# Refining an antibody against PTS transporter subunit EIIB

A leucine on one of the target's strands lies where the antibody's heavy and light chains meet, and both press against it. The target is PTS transporter subunit EIIB from Oceanivirga salmonicida, possibly just one domain of it. All structures and outcomes here are computed; none comes from experiment.

Target sequence: MFNYLKKNKKGNDSIDAKFDANVENEKLVDDLIKYLGGIDNLVKIDNCITRLRLEVKDTSIIDDEAIEKITLGITKSSNTDVQIVIGTRIDFIANTMKNKKK

Starting antibody Fv: VH: QVQLQESGPGLVKPSETLSLTCTVSGGSIRDEFWSWIRQPPGKGLEWIGYILEDIVPIYNPSLKSRVTISVDTAKNQFSLNLNSVTAADTAVYYCARLGEFADDGGNSGYSMDVWGQGTPVTVSS VL: DIVMTQSPLSLPVTPGEPASMSCRSSQSRVNPYYGIFVDWYLQKPGQSPQLLIYLTSNRFSGVSDRFSGSGSGTNFTLKISRVEAEDVGVYYCMQELLKTITFGPGTKVDIK

Folding the sequences together gives this model.
Amino acid sequence: MFNYLKKNKKGNDSIDAKFDANVENEKLVDDLIKYLGGIDNLVKIDNCITRLRLEVKDTSIIDDEAIEKITLGITKSSNTDVQIVIGTRIDFIANTMKNKKK
Amino acid sequence: QVQLQESGPGLVKPSETLSLTCTVSGGSIRDEFWSWIRQPPGKGLEWIGYILEDIVPIYNPSLKSRVTISVDTAKNQFSLNLNSVTAADTAVYYCARLGEFADDGGNSGYSMDVWGQGTPVTVSS
Amino acid sequence: DIVMTQSPLSLPVTPGEPASMSCRSSQSRVNPYYGIFVDWYLQKPGQSPQLLIYLTSNRFSGVSDRFSGSGSGTNFTLKISRVEAEDVGVYYCMQELLKTITFGPGTKVDIK
Repeated sequence: MFNYLKKNKKGNDSIDAKFDANVENEKLVDDLIKYLGGIDNLVKIDNCITRLRLEVKDTSIIDDEAIEKITLGITKSSNTDVQIVIGTRIDFIANTMKNKKK
Repeated sequence: QVQLQESGPGLVKPSETLSLTCTVSGGSIRDEFWSWIRQPPGKGLEWIGYILEDIVPIYNPSLKSRVTISVDTAKNQFSLNLNSVTAADTAVYYCARLGEFADDGGNSGYSMDVWGQGTPVTVSS
Repeated sequence: DIVMTQSPLSLPVTPGEPASMSCRSSQSRVNPYYGIFVDWYLQKPGQSPQLLIYLTSNRFSGVSDRFSGSGSGTNFTLKISRVEAEDVGVYYCMQELLKTITFGPGTKVDIK
């Protein structure tokens, strides 16, 4: 389980508005899955230091342009293999995607 | 301690290609973002682009059509090529590392925490 | 894309006095997923730039506690609580947009 803002101070608006990176990362994951053609298109989800490494059923239904706008980049290495450069946040993003596929 | 050193010719003729190399010492070039920045005489800093090993580099849109950044992991170096130079490309050129930083609120980003000394380049006939 | 502006462009200072400078971004967020954070860099005469402040308010290792950064949205401030002679130089703010990096034009700090 990921820790939610261990050094949280009193005040809801600092949790909800400025410093809740987990909410922003959840939204990013939801939109990545949408642009990847939906959860049913995802076969395998792995990552390295900075990149998601995905196996999908069909790379042709992926919205590359949308993913390019919200990540550091996307590369399709085959009809079924995709890498997305996330940079920071990679472990959270990858784990959240895996959890949503269950 | 990571150190960066720019190298390359200080004088380039108009319409030719400017080529610079940044040598990384005291650390590995792998798994870090590496950037080029320039500063025309008496002017401010202009970001040129950055690269992560084996990934498509990201360039300043104003320079994108003329710029190539690449990494040579065997030599622990990264390089800049700028095509079709003019007098407007006269500047001091810096290489820098984009280090990863985080705060207590879960935010993270990249900052240029190590800079080379800079190398002056003049574009002149 | 995001434009960074700085004011003042020239800031004459008196040693021992406080100083303050501003940086403004043309947008308050990069996109729905990413907010704006700024770095501050100092370029002393004849030297390469050096990182002072990252993620808007965090001092880089070895930077004097006389320096502080703050801000949110589109407005960012660097303060020097007590100016010293070695603080002379040009201060640049910078933001990292997801894929692009933008420097402000700089605030030149000189002794009066």

Antibody residues are labelled heavy or light and numbered sequentially along each chain; unlabelled residues are the target's. That leucine, L72, touches heavy F33, light L98 and light K99. Heavy CDR-H2 covers T50, R51 and V85, heavy CDR-H3 reaches T88, and light CDR-L1 lies against the helix bearing E24 and D31. Each candidate is compared with the parent, the best design so far.

## Heavy N107→E

Heavy N107→E is predicted to diminish binding. The CDR-H3 asparagine has no stable contact, and the glutamate candidate cannot be placed reliably, so the cost of the added charge is unexplained.

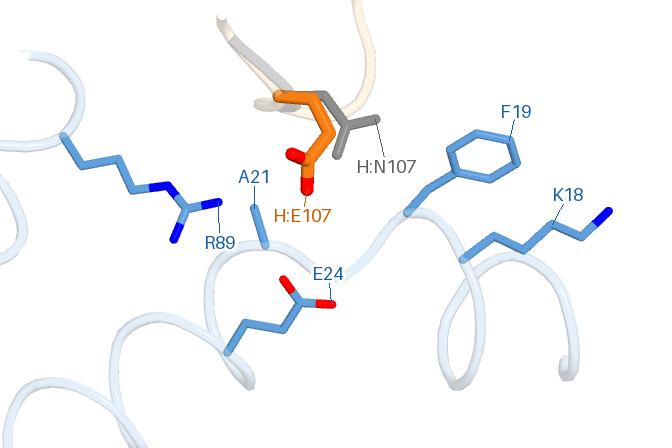
Heavy N107→E overlaid on the parent's pose near E24 and R89, with the old side chain gray, the new one orange and target residues blue. Here and below, any dashes link polar atoms that lie close in one sampled model; only those that persist from model to model count as bonds in the text.

## Heavy D104→Y and N107→E

With heavy D104→Y and N107→E, the modelled interaction gets weaker. Neither original residue holds the target steadily. Trading one loop acid for a ring while adding another leaves the pose uncertain.

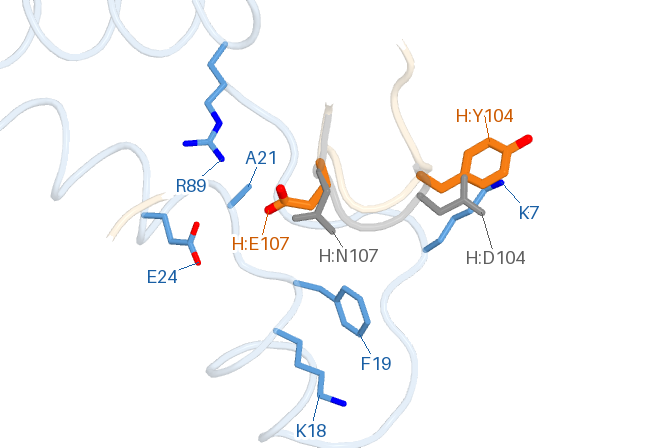
Heavy D104→Y and N107→E on the parent's pose, near K7, K18 and R89.

## Heavy N107→E and G109→Y

Heavy N107→E with G109→Y scores below the parent. The glycine has no regular contact, and tyrosine adds bulk while restricting the backbone. No dependable pose shows how the loop responds.

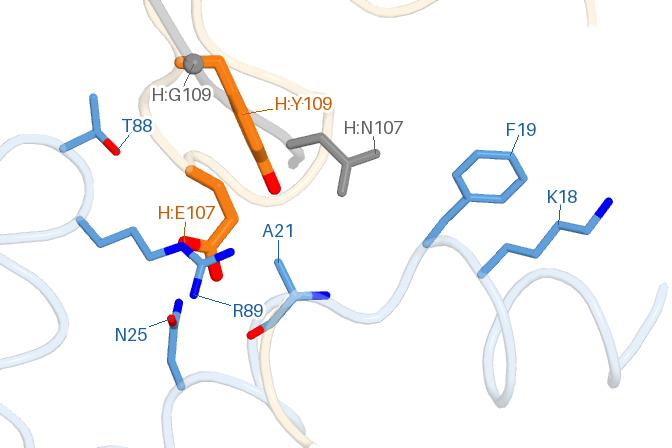
Heavy N107→E and G109→Y on the parent's pose, near T88 and R89.

## Heavy G106→S, light Y34→W and K99→H

Combining heavy G106→S with light Y34→W and K99→H reduces predicted binding. Heavy G106 only grazes A21, but light Y34 hydrogen-bonds to the I70 backbone and light K99 forms a salt bridge with E68. Tryptophan lacks the hydroxyl, and histidine is shorter and mostly neutral. Either could matter, though the pose is unresolved.

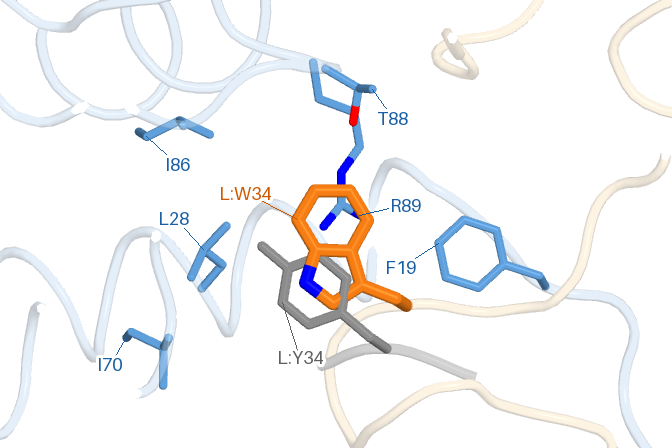
Light Y34→W among L28, I70, T88 and R89.

## Heavy E100→Y, N107→E and G109→Y

Heavy E100→Y, N107→E and G109→Y together are predicted to boost binding, and this candidate becomes the parent. The pose shifts. Where heavy E100 touched T88, the tyrosine rests on I49. Heavy E107 forms a salt bridge with R89, and heavy Y109 covers G87 and T88, although heavy S108 and Y110 give up hydrogen bonds to T88.

The other two changes failed as a pair, so heavy Y100 makes the difference in this combination. Its ring plausibly suits the hydrophobic I49 and helps seat the loop.

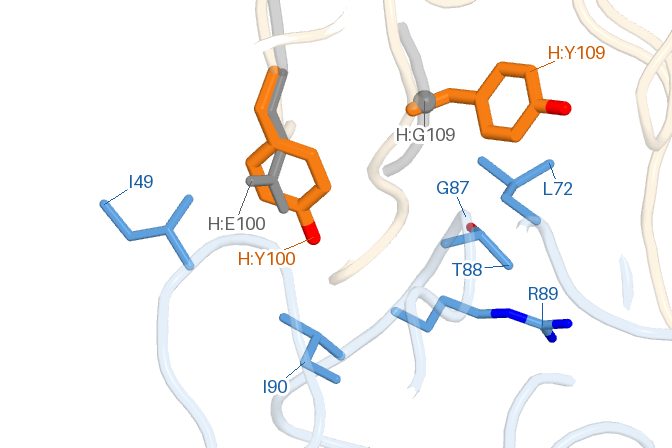
Heavy E100→Y and G109→Y near I49, G87 and T88, with the old antibody laid onto the new pose.

## Heavy D104→Y

On its own, heavy D104→Y makes a much poorer predicted binder. The aspartate has no lasting contact and the candidate has no reliable pose, so contacts cannot explain the drop.

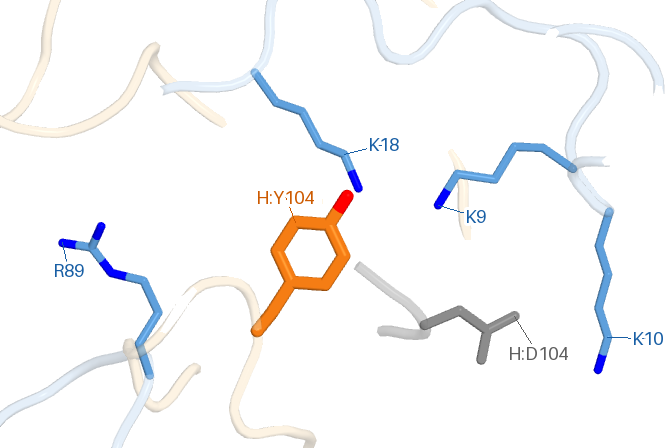
Heavy D104→Y on the parent's pose, near K9, K10 and K18.

## Heavy P57→N and D104→Y

Predicted binding is essentially unchanged by heavy P57→N with D104→Y, so the parent stays. In a shifted pose, heavy Y104 reaches M1 and F2, and heavy E53 pairs with R51. Heavy position 57 makes no steady contact with either side chain, yet asparagine offsets the tyrosine's penalty, perhaps by freeing the CDR-H2 backbone.

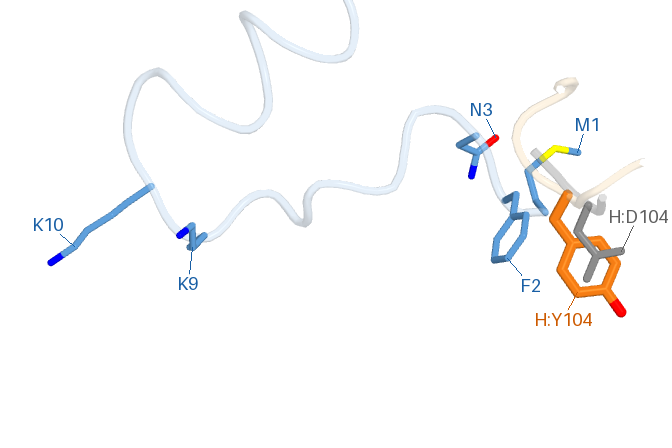
Heavy D104→Y beside M1 and F2.

## Heavy E32→Q and light T100→S

Heavy E32→Q with light T100→S scores above the parent and replaces it. Unlike the glutamate, the neutral CDR-H1 glutamine brushes I49 and T50. Its neighbour heavy D31 gains packing on C48 and a hydrogen bond to T50, while heavy Y50 meets L72. Light position 100 has no stable contact before or after.

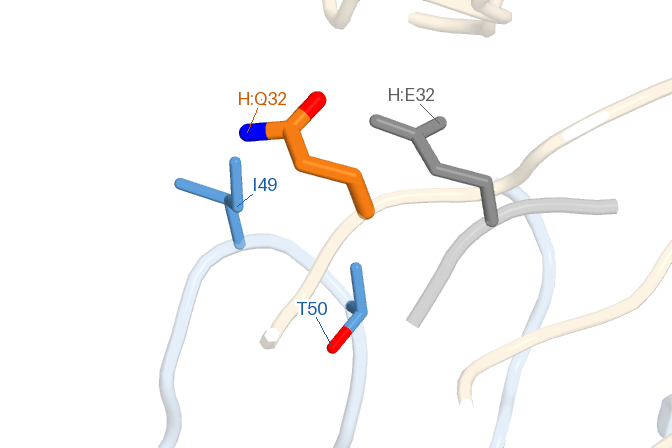
Heavy E32→Q next to I49 and T50.

## Heavy Q32→E

The reversion heavy Q32→E weakens the modelled interaction. The glutamate falls away from I49 and T50, and the contacts just gained by heavy D31 and Y50 disappear. This isolates a benefit of glutamine, probably because a neutral amide sits more easily than a charge beside this uncharged patch.

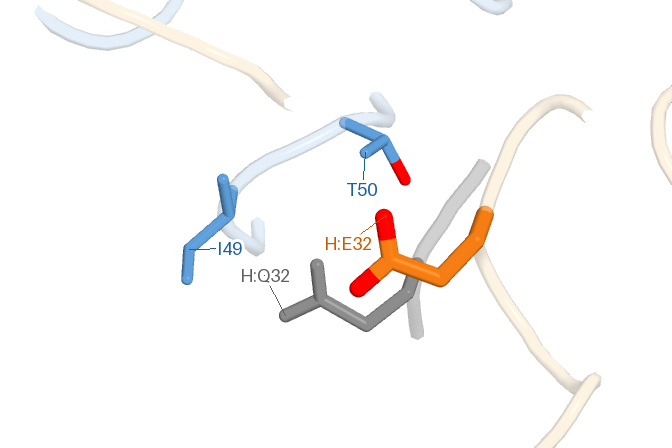
Heavy Q32→E next to I49 and T50.

## Heavy P57→N and D104→Y

On the current parent, heavy P57→N with D104→Y improves predicted binding, and both are carried forward. Heavy N57 still makes no regular contact, heavy Y104 now leans on Y4 where aspartate had no partner, and heavy I55 packs against R51. The same pair was neutral before heavy Q32 and light S100 arrived, so its value depends on the background.

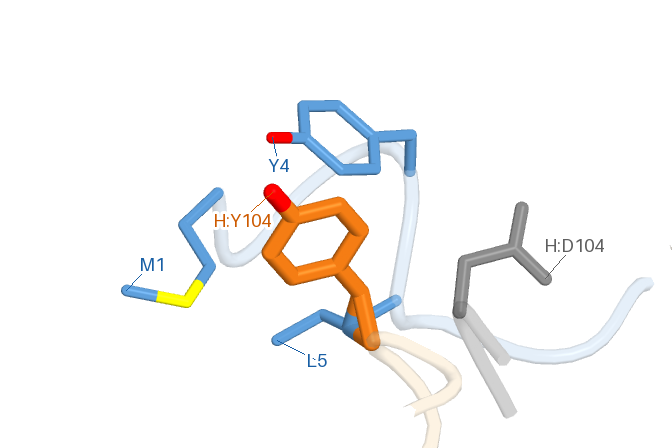
Heavy D104→Y near M1, Y4 and L5.

## Heavy I55→M and S108→T

Heavy I55→M with S108→T is predicted to diminish binding sharply. Methionine keeps the R51 contact and adds V85. Threonine still bonds to the R89 backbone, but the hydrogen bond from heavy S108's backbone to T88 is gone. The pose shifts, and heavy D31 stops packing on T50. A branched residue may strain CDR-H3, though neither change is isolated.

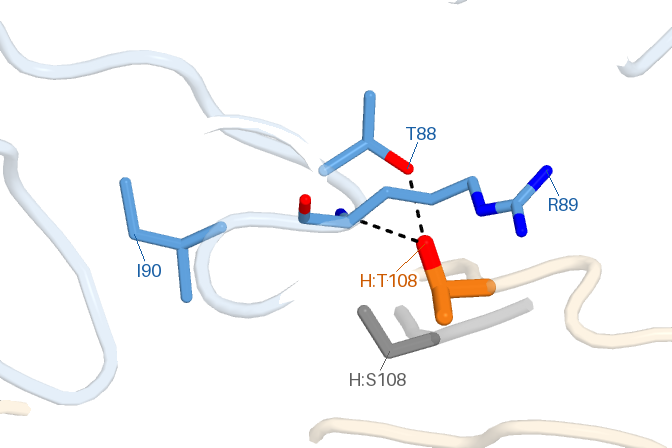
Heavy S108→T beside T88, R89 and I90.

## Heavy I55→L

Heavy I55→L gives a better predicted binder, which becomes the parent. Leucine retains the packing on R51 and also reaches T75. Branching farther from the backbone than isoleucine, it seems to fit this strand surface better.

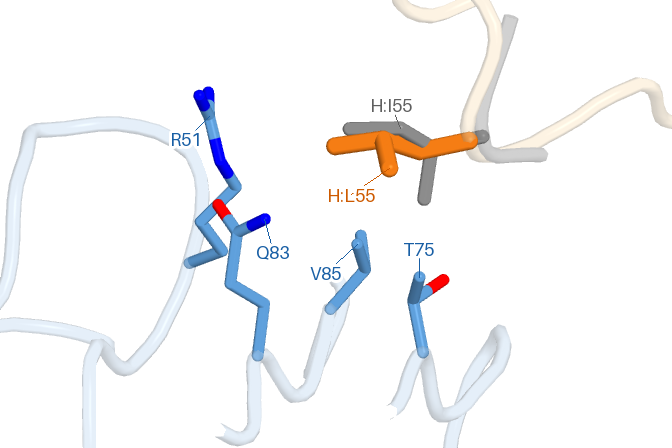
Heavy I55→L among R51, T75, Q83 and V85.

## Heavy F101→E

Predicted binding is reduced by heavy F101→E, even though heavy E107 moves away from the like-charged E24. Neither side chain holds the target, so the contacts offer no explanation. The ring may support CDR-H3 from within.

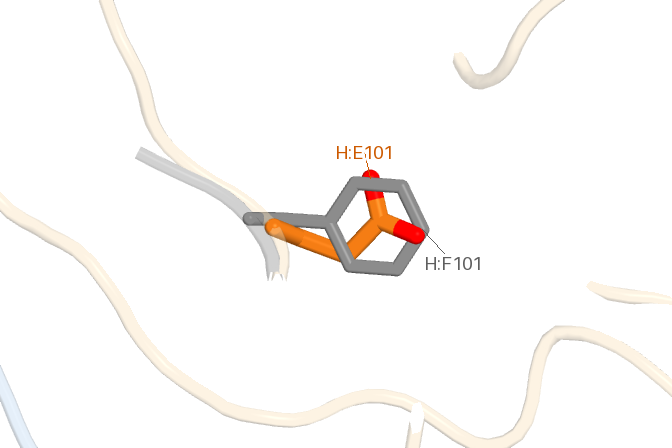
Heavy F101→E, with the old antibody laid onto the new pose and no target residue close enough to draw.

## Heavy F101→E and A102→S

Heavy F101→E with A102→S scores far below the parent. Neither position engages the target before or after, but the pose moves. Heavy D103 and E107 meet I15, heavy Y100 leaves I90, and heavy S108 loses its backbone bond to T88. Serine deepens the glutamate's cost, suggesting that these residues shape the loop.

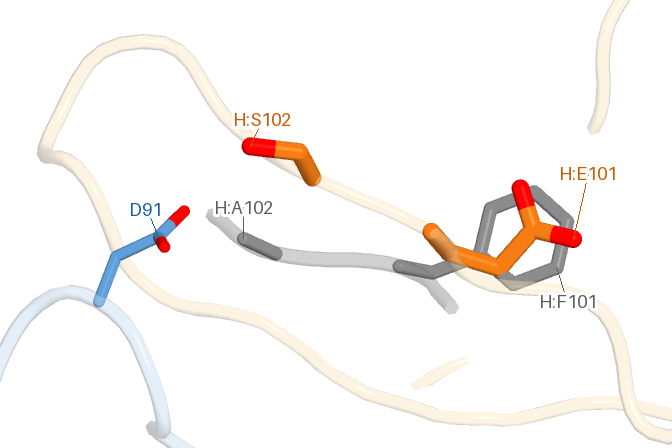
Heavy F101→E and A102→S near D91, with the old antibody laid onto the new pose.

## Heavy Y50→R and L52→R, light L98→P

The modelled interaction gets much weaker with heavy Y50→R, heavy L52→R and light L98→P. In the parent, heavy Y50 touches L72, heavy L52 covers T50 and V85, and light L98 spans I70 to L72. No trustworthy pose emerges, but arginines would put charge on a hydrophobic surface near R51, and proline could distort CDR-L3.

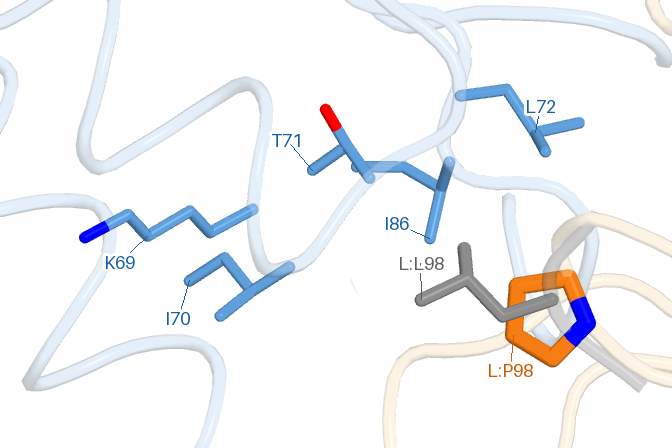
Light L98→P on the parent's pose, beside I70, T71 and L72.

## Heavy V56→K, S108→W and Y110→Q

Heavy V56→K, S108→W and Y110→Q yield a far poorer predicted binder, with no settled pose. Lysine replaces a valine packed on L72 and V85. Tryptophan may crowd the site where serine bonds to T88 and R89. Glutamine replaces a tyrosine that covers G87 and bonds to the I49 backbone. Any of these could be responsible.

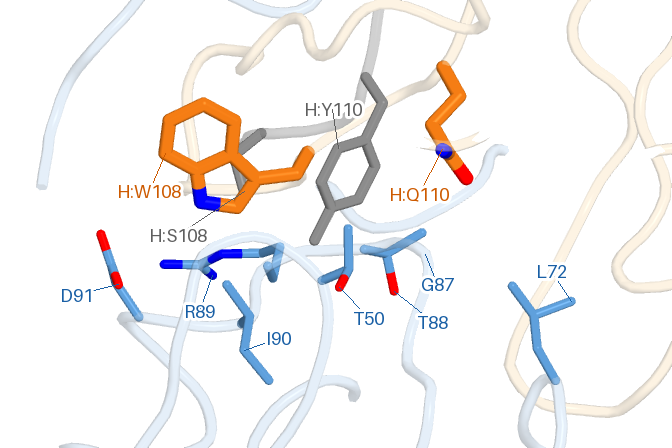
Heavy S108→W and Y110→Q near G87, T88 and R89.

## Light G35→K and K99→V

Light G35→K with K99→V greatly reduces predicted binding. The glycine only skims E24, while light K99 bonds to the E68 backbone and lies along L72. Valine has neither that reach nor a side-chain donor, and losing glycine may stiffen CDR-L1. The pose is too uncertain to confirm either idea.

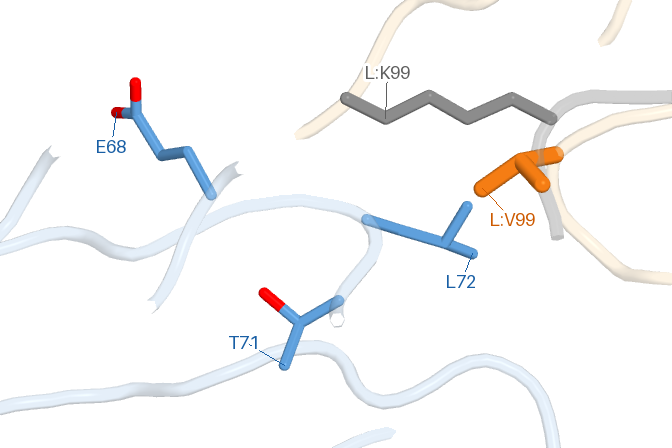
Light K99→V on the parent's pose, near E68, T71 and L72.

## Heavy F33→M, E53→Q and Y100→R

Heavy F33→M, E53→Q and Y100→R score far below the parent and give no dependable pose. The changes remove a ring from T50, L72 and V85, neutralize the acid paired with R51, and put a charge where tyrosine covered I49 and I90. Their separate costs are unknown.

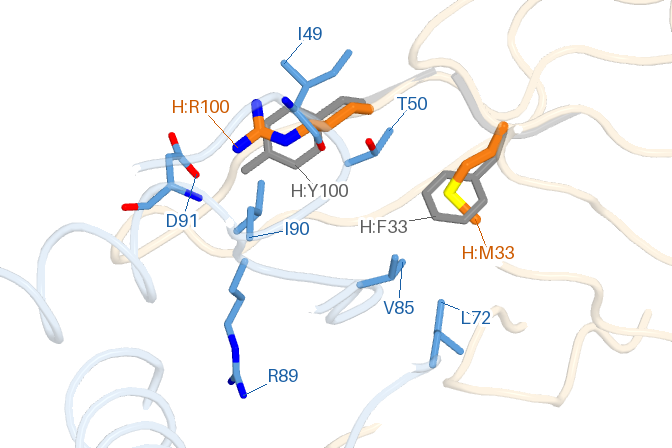
Heavy F33→M and Y100→R on the parent's pose, near I49, L72, V85 and I90.

## The resulting design

The best design is the heavy I55→L candidate, which also carries heavy E32→Q, P57→N, E100→Y, D104→Y, N107→E and G109→Y, plus light T100→S. Its predicted binding is far better than the starting antibody's, with moderate confidence in the interface.

Final sequence: VH: QVQLQESGPGLVKPSETLSLTCTVSGGSIRDQFWSWIRQPPGKGLEWIGYILEDLVNIYNPSLKSRVTISVDTAKNQFSLNLNSVTAADTAVYYCARLGYFADYGGESYYSMDVWGQGTPVTVSS VL: DIVMTQSPLSLPVTPGEPASMSCRSSQSRVNPYYGIFVDWYLQKPGQSPQLLIYLTSNRFSGVSDRFSGSGSGTNFTLKISRVEAEDVGVYYCMQELLKSITFGPGTKVDIK

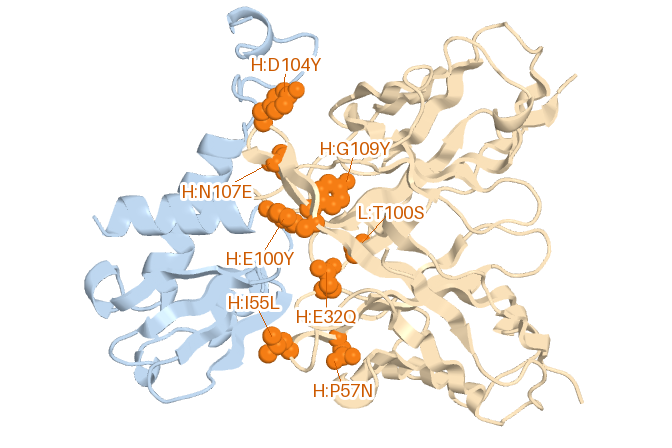
The final complex, with the target pale blue, the antibody pale orange and side chains that differ from the start as orange spheres.

## What this target wants

The predictions favor aromatic and aliphatic cover around L72 and V85, supplied by heavy F33, Y50, L52 and V56 and light L98. They favor a ring at heavy 100 against I49 and I90, leucine at heavy 55 against R51 and T75, and neutral glutamine at heavy 32.

Complementary charges line the edges: heavy D31 and E53 meet R51, and light R29 meets E24. Heavy E107 pairs with R89, but helps only in a combination that includes heavy Y100. Hydrogen bonds to the target's backbone come from the small heavy S108, the long light K99, and the tyrosines heavy Y110 and light Y34. Light Y33 packs along the helix and bonds to D31.

The predictions disfavor combinations that put positive charge on the hydrophobic centre or replace those backbone-binding residues, although individual blame is unresolved. They also disfavor an acid at heavy 101, despite its lack of target contact, and tyrosine at heavy 104 without asparagine at heavy 57.